# A nanobody against an archaeal AraC-type domain

Our target is an AraC-type arabinose-binding/dimerisation domain-containing protein from Archaea.

Target sequence: MLVKKEKRTEKKIADGCIVWEYPLGNESLDFALTKIDGRFPESGKTMNKVCQELYYIISGKGTIYIDEKEIGLNEGDLFLIEPLKKYHVIDENLIMALPTSPAWYPEQQELFDE

Starting nanobody, numbered sequentially along the chain: QVQLQESGGGLVQAGGSLRLSCAASGSISKAPFVGWYRQAPGKLRELVAAINFLDSIYYADSVKGRFTISRDNAKNTVYLQMNSLKAEDTAVYYCNAETLERKKHLDYWGQGTQVTVSS

Modelled complex:
Amino acid sequence: MLVKKEKRTEKKIADGCIVWEYPLGNESLDFALTKIDGRFPESGKTMNKVCQELYYIISGKGTIYIDEKEIGLNEGDLFLIEPLKKYHVIDENLIMALPTSPAWYPEQQELFDE
Amino acid sequence: QVQLQESGGGLVQAGGSLRLSCAASGSISKAPFVGWYRQAPGKLRELVAAINFLDSIYYADSVKGRFTISRDNAKNTVYLQMNSLKAEDTAVYYCNAETLERKKHLDYWGQGTQVTVSS
């Protein structure tokens, strides 16, 4: 199966945060690209309740705050965000690939005011 | 269709224990997510504890070390053991399950069970 670049959908999550979703039509696997400059989420923290999510860093720099740890993210790095972990990121023009399993859906995201 | 029934709530003195049960009418052994939420008067609903299909477990910071989530797949039941209860734990507790049946996300909630902690 091929998903051409022209078939992806663009979503503006917040100022400085754009997501390009590649429609695979597969419940077990998903893929997106993102560009983030600034904080994600804009306030508080986020969590995947179900999905395992990979951050593969294509370019830029970031820092993920997860499990009371501060972890630097650099070009070529791969980081696994495990489900049921609260996190946020602070990014400087970060472009990354976001594979998930199972396929990502909005209801599995939990937001926290912290 | 899956129906969720909470039980085990009630009135308890501070420092006491309760065990909440969430019995499902269908199989929840492979449910992607099962969680306990609570809502106190005048407050937003919050996720308290959860277990997912990978057996990963979440606890809110306010309950870590006091509450334990577990499941019994033979009985299609998820439990929340609540120890060292505090007045701040007073809330209605809701069971929630998410399933991926027939290629559709399904979200099920129980009716809620009241927990009241007195001094």

Every structure and every change in binding here is a computational prediction, and none is confirmed by measurement.

## Around the target's L84 and K49

We begin with N52R and S56G, both in the binder's CDR2. N52 rests against the target's L84, while S56 only grazes the target's P83 and L84. Versus the parent sequence, our best design at any given moment, the pair is predicted to bind far worse. No reliable complex emerges. Arginine may be too bulky here, or glycine may loosen the loop, but we cannot tell which edit matters.

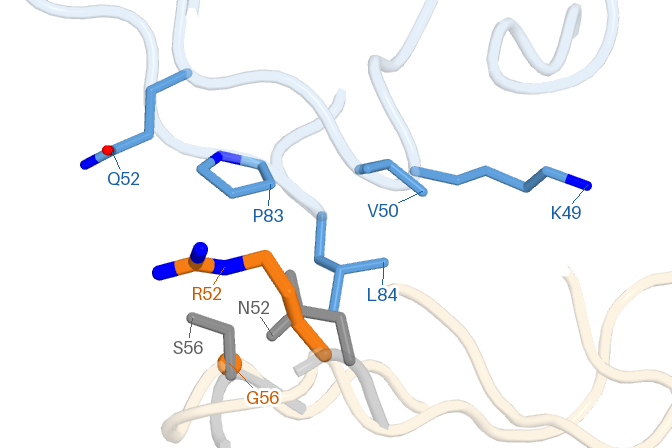
N52R and S56G near the target's K49, V50, Q52, P83 and L84, with old side chains gray, new ones orange and target residues blue. Each close-up shows one of several predicted models, with close polar atoms joined by dashes; some don't hold up in repeat predictions, and the text doesn't count them.

Round two is F33Q, in CDR1, where the phenylalanine lies against the target's K49 and L84. With this edit, the binder is predicted to hold the target much more loosely. The model cannot place it with any certainty. A plausible reading is that the leucine and the lysine's hydrocarbon stem suit a flat, nonpolar ring, which glutamine cannot imitate.

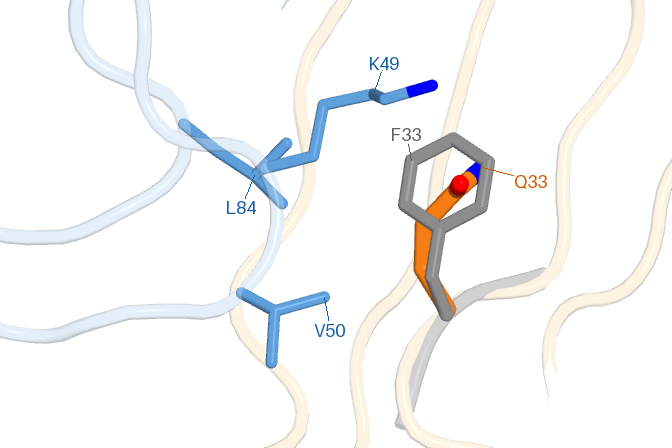
F33Q beside the target's K49, V50 and L84.

Round three combines N52M with E98Y. The binder's N52 touches the target's L84, and E98, in CDR3, forms a salt bridge with the target's K49 and a hydrogen bond with its Y105. In the modelled complex, this is a strongly affinity-reducing change. There is no trustworthy structure to inspect. Both new side chains are larger, so crowding is possible at either site.

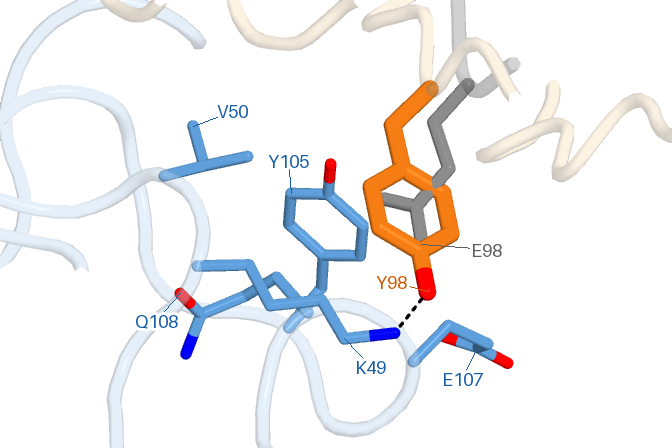
E98Y among the target's K49, V50, Y105, E107 and Q108.

Next comes E98L alone, replacing that same partner of the target's K49 and Y105. Versus the parent sequence, E98L is predicted to bind better, and we carry it forward. The leucine settles against the target's E107 and Q108. Why would giving up a salt bridge help? Perhaps glutamate pays heavily to shed water and sits uncomfortably near the acidic E107, whereas a medium-sized nonpolar side chain fits without either cost.

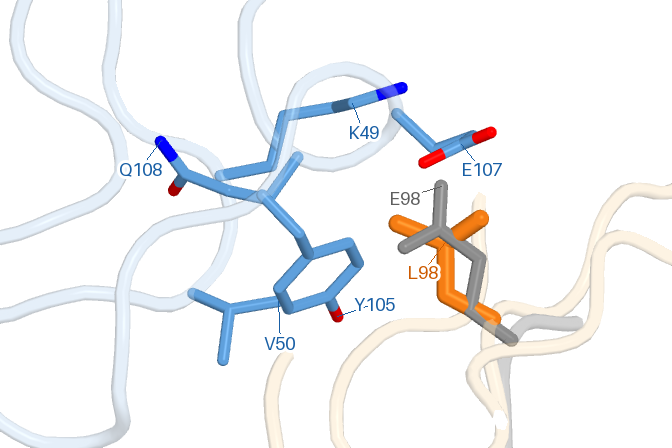
E98L among the target's K49, V50, Y105, E107 and Q108.

Round five pairs I51F with L98Y. The binder's I51, in CDR2, has no steady contact with the target, and L98 leans on the target's E107 and Q108. This variant is predicted to bind much more loosely. F51 just brushes the target's L84, while Y98 lies along K49 and hydrogen-bonds to it and to the backbone of E107. The binder's K103 gains a backbone hydrogen bond to the target's E27, but its L47 and N52 lose their contacts with the target's E110 and L84. Either ring could be nudging the binder out of position.

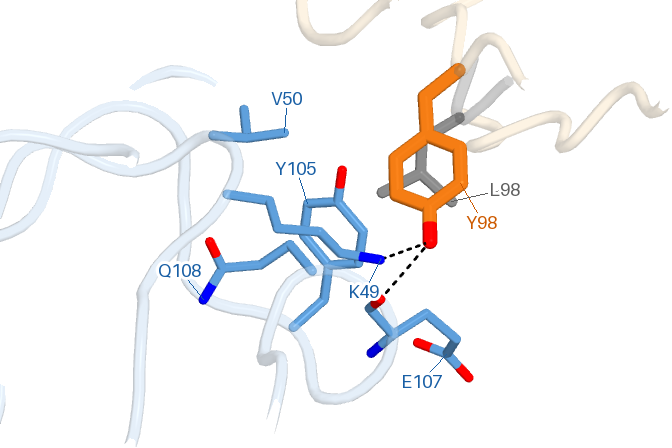
L98Y among the target's K49, V50, Y105, E107 and Q108.

## The patch between the target's M47, L84 and F112

Now take L54V and Y58N, both in CDR2. L54 is only lightly in touch with the target's Q52, while Y58 spreads across its M47, L84, K86 and F112. In the modelled complex, the pair is affinity-reducing. V54 has no steady partner. N58 keeps M47 and hydrogen-bonds to the backbone of L84, but no longer reaches K86 or F112. The binder's L98 also shifts toward the target's K49 and V50, and its L100 leaves the target's E27. Losing the ring may be the cost, though the valine could contribute.

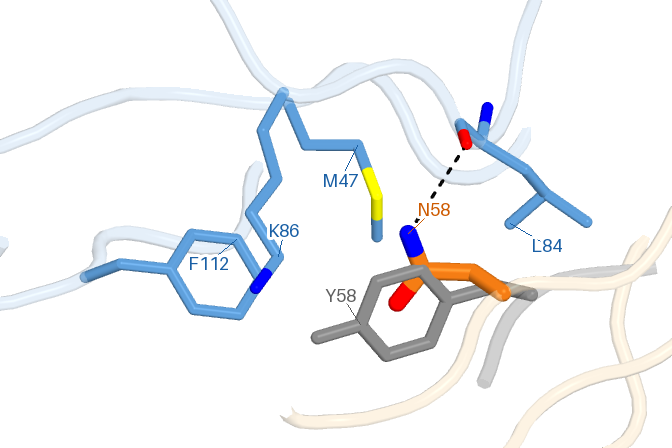
Y58N facing the target's M47, L84, K86 and F112.

Round seven is F33W, enlarging the binder's ring against the target's K49 and L84. Versus the parent sequence, it is predicted to bind far worse. Tryptophan keeps both neighbours and adds the target's M47, while the binder's Y58 loses the target's K86. Those contacts hardly explain so large a drop. My inference is that this space fits phenylalanine closely, so being aromatic is not enough.

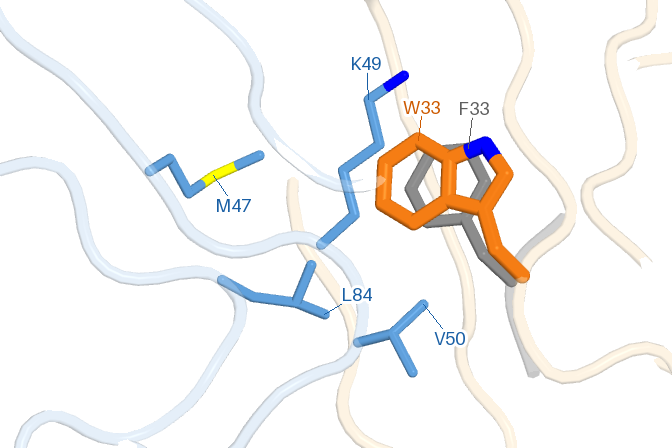
F33W beside the target's M47, K49, V50 and L84.

With Y58D, we replace the tyrosine covering the target's M47, L84, K86 and F112. The binder is expected to hold the target more loosely. Aspartate makes a salt bridge with K86, and the backbone of the binder's Y59 hydrogen-bonds to that lysine too, but the ring's packing is gone. An exposed charge pair, competing with water, probably cannot repay the loss of that nonpolar cover.

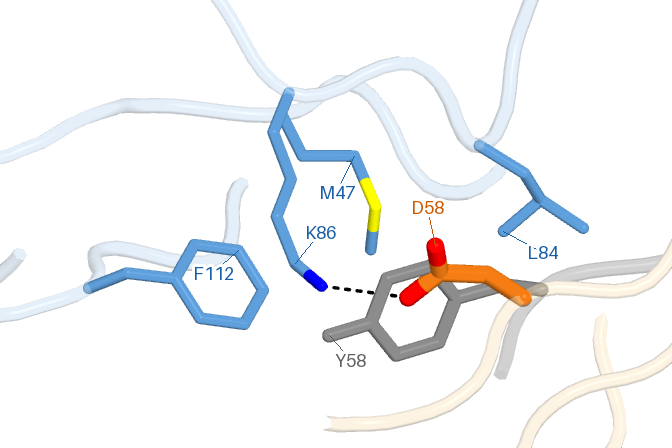
Y58D facing the target's M47, L84, K86 and F112.

Round nine is A50D, at a small CDR2 residue that only skims the target's L84. The prediction makes this a strongly affinity-reducing change. No dependable binding arrangement is found. A likely reason is that a carboxylate is forced into a tight, nonpolar spot, so even a residue with little contact may have little freedom to change.

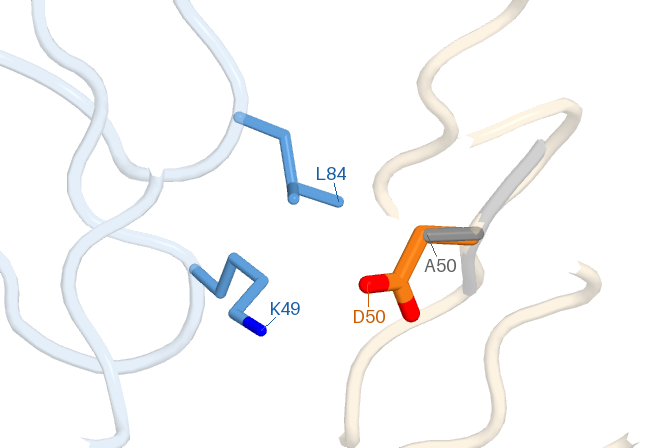
A50D near the target's K49 and L84.

Then we have Y58E, again replacing the ring over the target's M47, L84, K86 and F112. Versus the parent sequence, it is predicted to bind worse. Glutamate, longer than aspartate, keeps M47, L84 and K86 and forms a salt bridge with the lysine, but misses F112. The binder's L98 and L100 shift as they did in round six. Extra reach and a complementary charge apparently do not replace a broad ring.

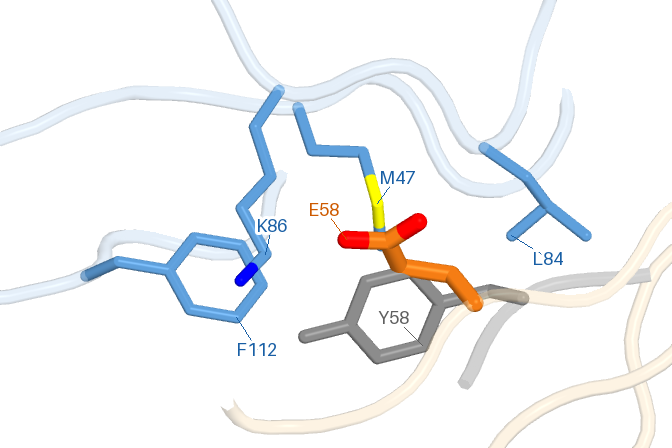
Y58E facing the target's M47, L84, K86 and F112.

Round eleven, Y58H, puts a different ring where tyrosine meets the target's M47, L84, K86 and F112. Here the computed binding is looser. Histidine touches all the same residues, so the contacts alone do not explain it. Its ring is smaller and more polar, and may cover this greasy patch less effectively.

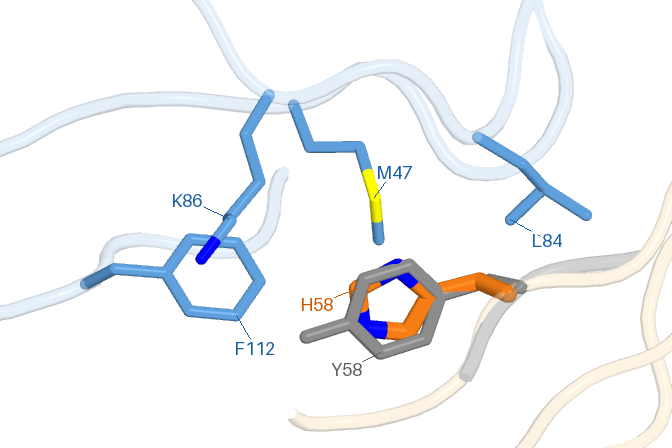
Y58H facing the target's M47, L84, K86 and F112.

## The target's E27 and the rim of the L84 patch

Round twelve brings together S56N and L100R. The binder's S56 grazes the target's L84, and L100, in CDR3, rests on the target's E27. In the modelled complex, the pair is affinity-enhancing, and both edits join E98L in the parent sequence. N56 sits more fully against L84, and R100 keeps the contact with E27 while adding a salt bridge. The binder's N52 also gains a hydrogen bond to the backbone of the target's K49. A snugger CDR2 and a better charge match are both plausible reasons, and we cannot divide the credit.

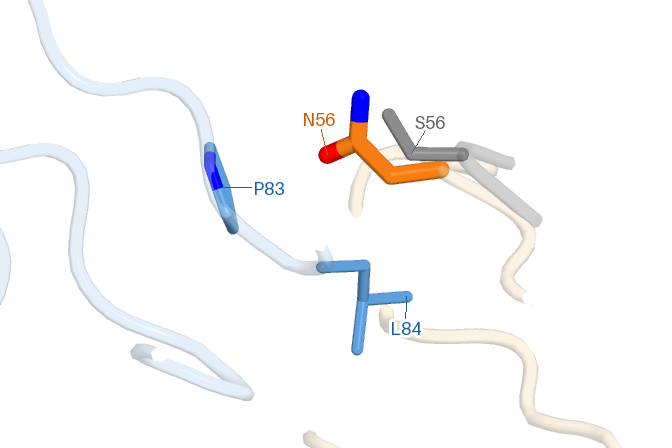
S56N beside the target's P83 and L84.

Next is I57L, at a CDR2 residue with only glancing contact with the target's L84. Versus the parent sequence, it is predicted to bind about equally well, so we keep isoleucine. Leucine makes the same faint contact. Swapping similar side chains at the margin probably changes little that the target encounters.

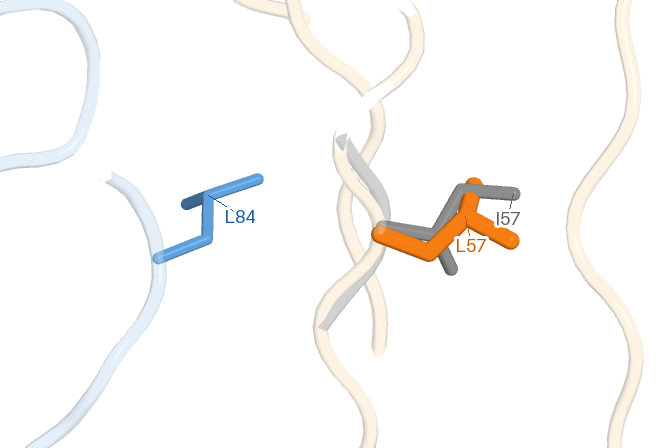
I57L near the target's L84.

Round fourteen, Y58F, removes the hydroxyl from the ring lying across the target's M47, L84, K86 and F112. This binder is expected to hold the target much as the parent sequence does, and tyrosine stays. Phenylalanine keeps all those neighbours, and the binder's D61 gains a salt bridge with the target's K86. This suggests that the large nonpolar ring does the work and the hydroxyl is dispensable.

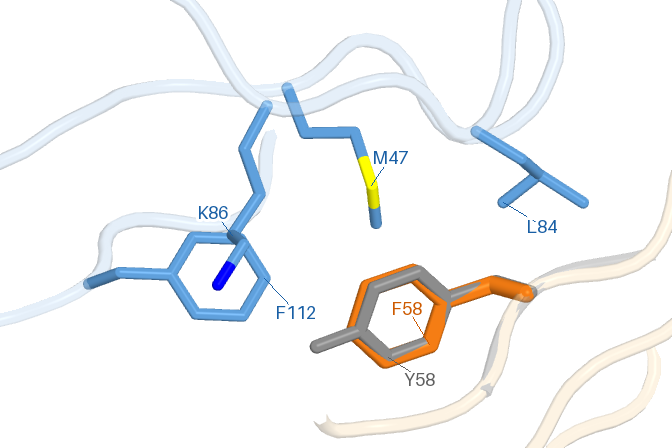
Y58F facing the target's M47, L84, K86 and F112.

## The target's Y105, K86 and K49

Now consider K103Y with H105A, both in CDR3. The binder's K103 just brushes the target's E27, and its H105 lies against the target's Y105. In the modelled complex, the pair is roughly affinity-neutral, and we do not adopt it. Y103 stays marginal, while A105 touches the target's Y105 and E107. The binder's L98 and R100 both reach that tyrosine, and R100 trades its salt bridge with E27 for a hydrogen bond to the backbone of the target's A103. The gains and losses may simply balance.

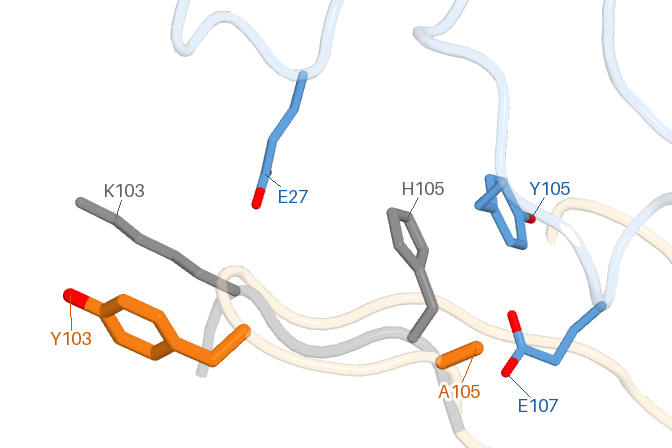
H105A and K103Y near the target's E27, Y105 and E107.

Round sixteen is Y58R, replacing the tyrosine over the target's M47, L84, K86 and F112. Versus the parent sequence, it is predicted to bind far worse. Arginine keeps M47, L84 and K86, forms a salt bridge with the target's D67 and hydrogen-bonds to the backbone of L84. But it loses F112 and brings a positive charge close to K86. Repulsion on top of losing the ring could explain why it fares worse than the acidic replacements.

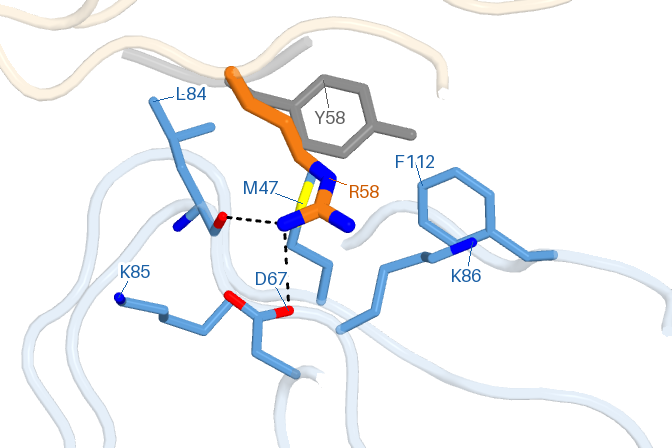
Y58R among the target's M47, D67, L84, K85, K86 and F112.

With F33K, we change the binder's ring that meets the target's K49 and L84. The predicted binding is much looser. The new lysine lies against K49, like charge beside like charge, and no longer touches L84. The binder's N56 loses L84 as well, although its D61 gains a salt bridge with the target's K86. Repulsion probably adds to the loss of a close-fitting ring, whose shape neither glutamine nor tryptophan reproduces either.

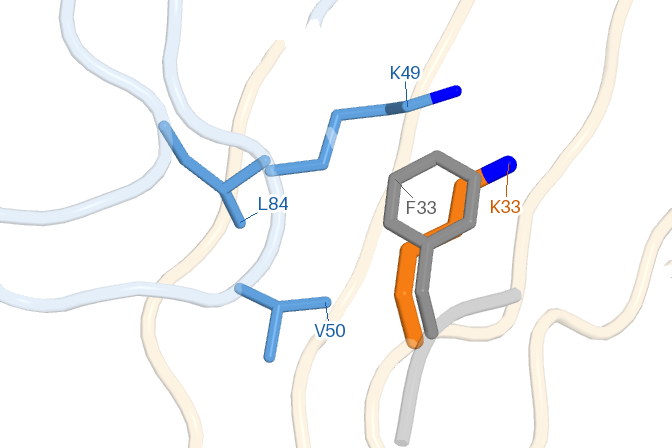
F33K beside the target's K49, V50 and L84.

Round eighteen combines Y58A and H105A. The binder's Y58 covers the target's M47, L84, K86 and F112, and its H105 meets the target's Y105. In the modelled complex, this is an affinity-reducing change. A58 retains only L84, while A105 touches Y105 and E107. The binder's L47 loses the target's E110, and its R100 loses the salt bridge with E27. I suspect the uncovered patch at position 58, since round fifteen tolerates H105A, albeit with another edit.

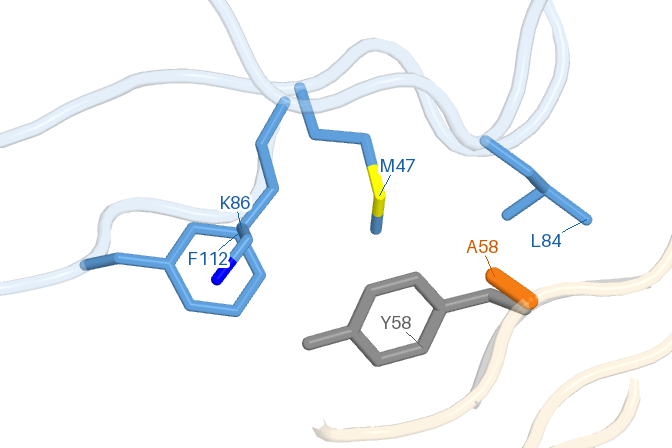
Y58A facing the target's M47, L84, K86 and F112.

Then we take H105A by itself, removing the histidine that rests on the target's Y105. Versus the parent sequence, it is predicted to bind about equally well, so histidine stays. Alanine touches the target's Y105 and E107, and the binder's L98 and R100 rearrange as in round fifteen. Those neighbours seem to compensate. This points to Y58A as the cost in round eighteen, and suggests that K103Y makes little difference.

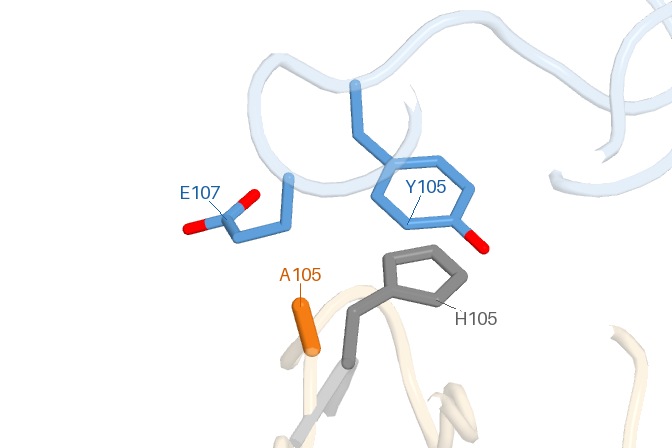
H105A beside the target's Y105 and E107.

## What this target wants

The best design overall is the one from round twelve, carrying S56N, E98L and L100R. It is predicted to bind far better than the starting nanobody, and its interface is modelled with confidence.

Final sequence: QVQLQESGGGLVQAGGSLRLSCAASGSISKAPFVGWYRQAPGKLRELVAAINFLDNIYYADSVKGRFTISRDNAKNTVYLQMNSLKAEDTAVYYCNALTRERKKHLDYWGQGTQVTVSS

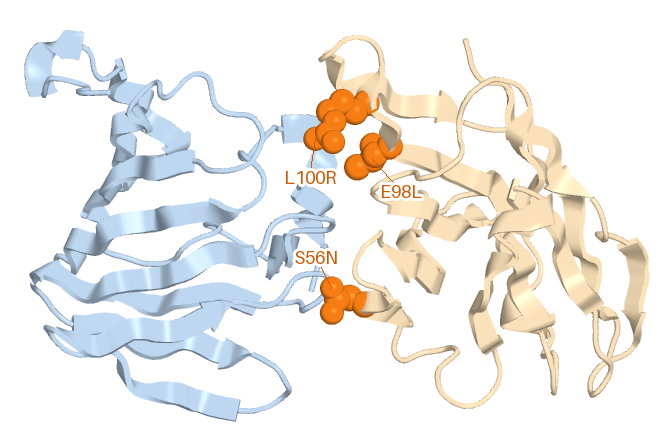
The whole final complex, with the target pale blue, the binder pale orange and the side chains that differ from the start as orange spheres.

The predictions favor a binder built around well-fitted rings. At binder position 33, against the target's K49 and L84, they prefer phenylalanine to every replacement tried. At position 58, they favor tyrosine or phenylalanine across the target's M47, L84, K86 and F112. Around these, the binder's P32 and F53 meet the target's V50, and its framework residues Y37 and L47 meet E110, although these positions go untested.

At binder position 98, the predictions favor leucine against the target's E107 and Q108 over a salt-bridging glutamate. They also favor N56 by the target's L84 together with R100 by its E27, though that salt bridge can be traded for other contacts. Binder positions 57, 103 and 105 appear tolerant of the edits tried.

They argue against a positive charge at binder position 33 or 58, beside the target's lysines, against aspartate in place of A50, and against exchanging either ring for a small or polar side chain. Larger residues at 52 and tyrosine at 98 are also suspect, though they appear only in paired edits. On this surface, the predictions favor a close nonpolar fit at the core, and a new salt bridge or hydrogen bond does not make up for losing it.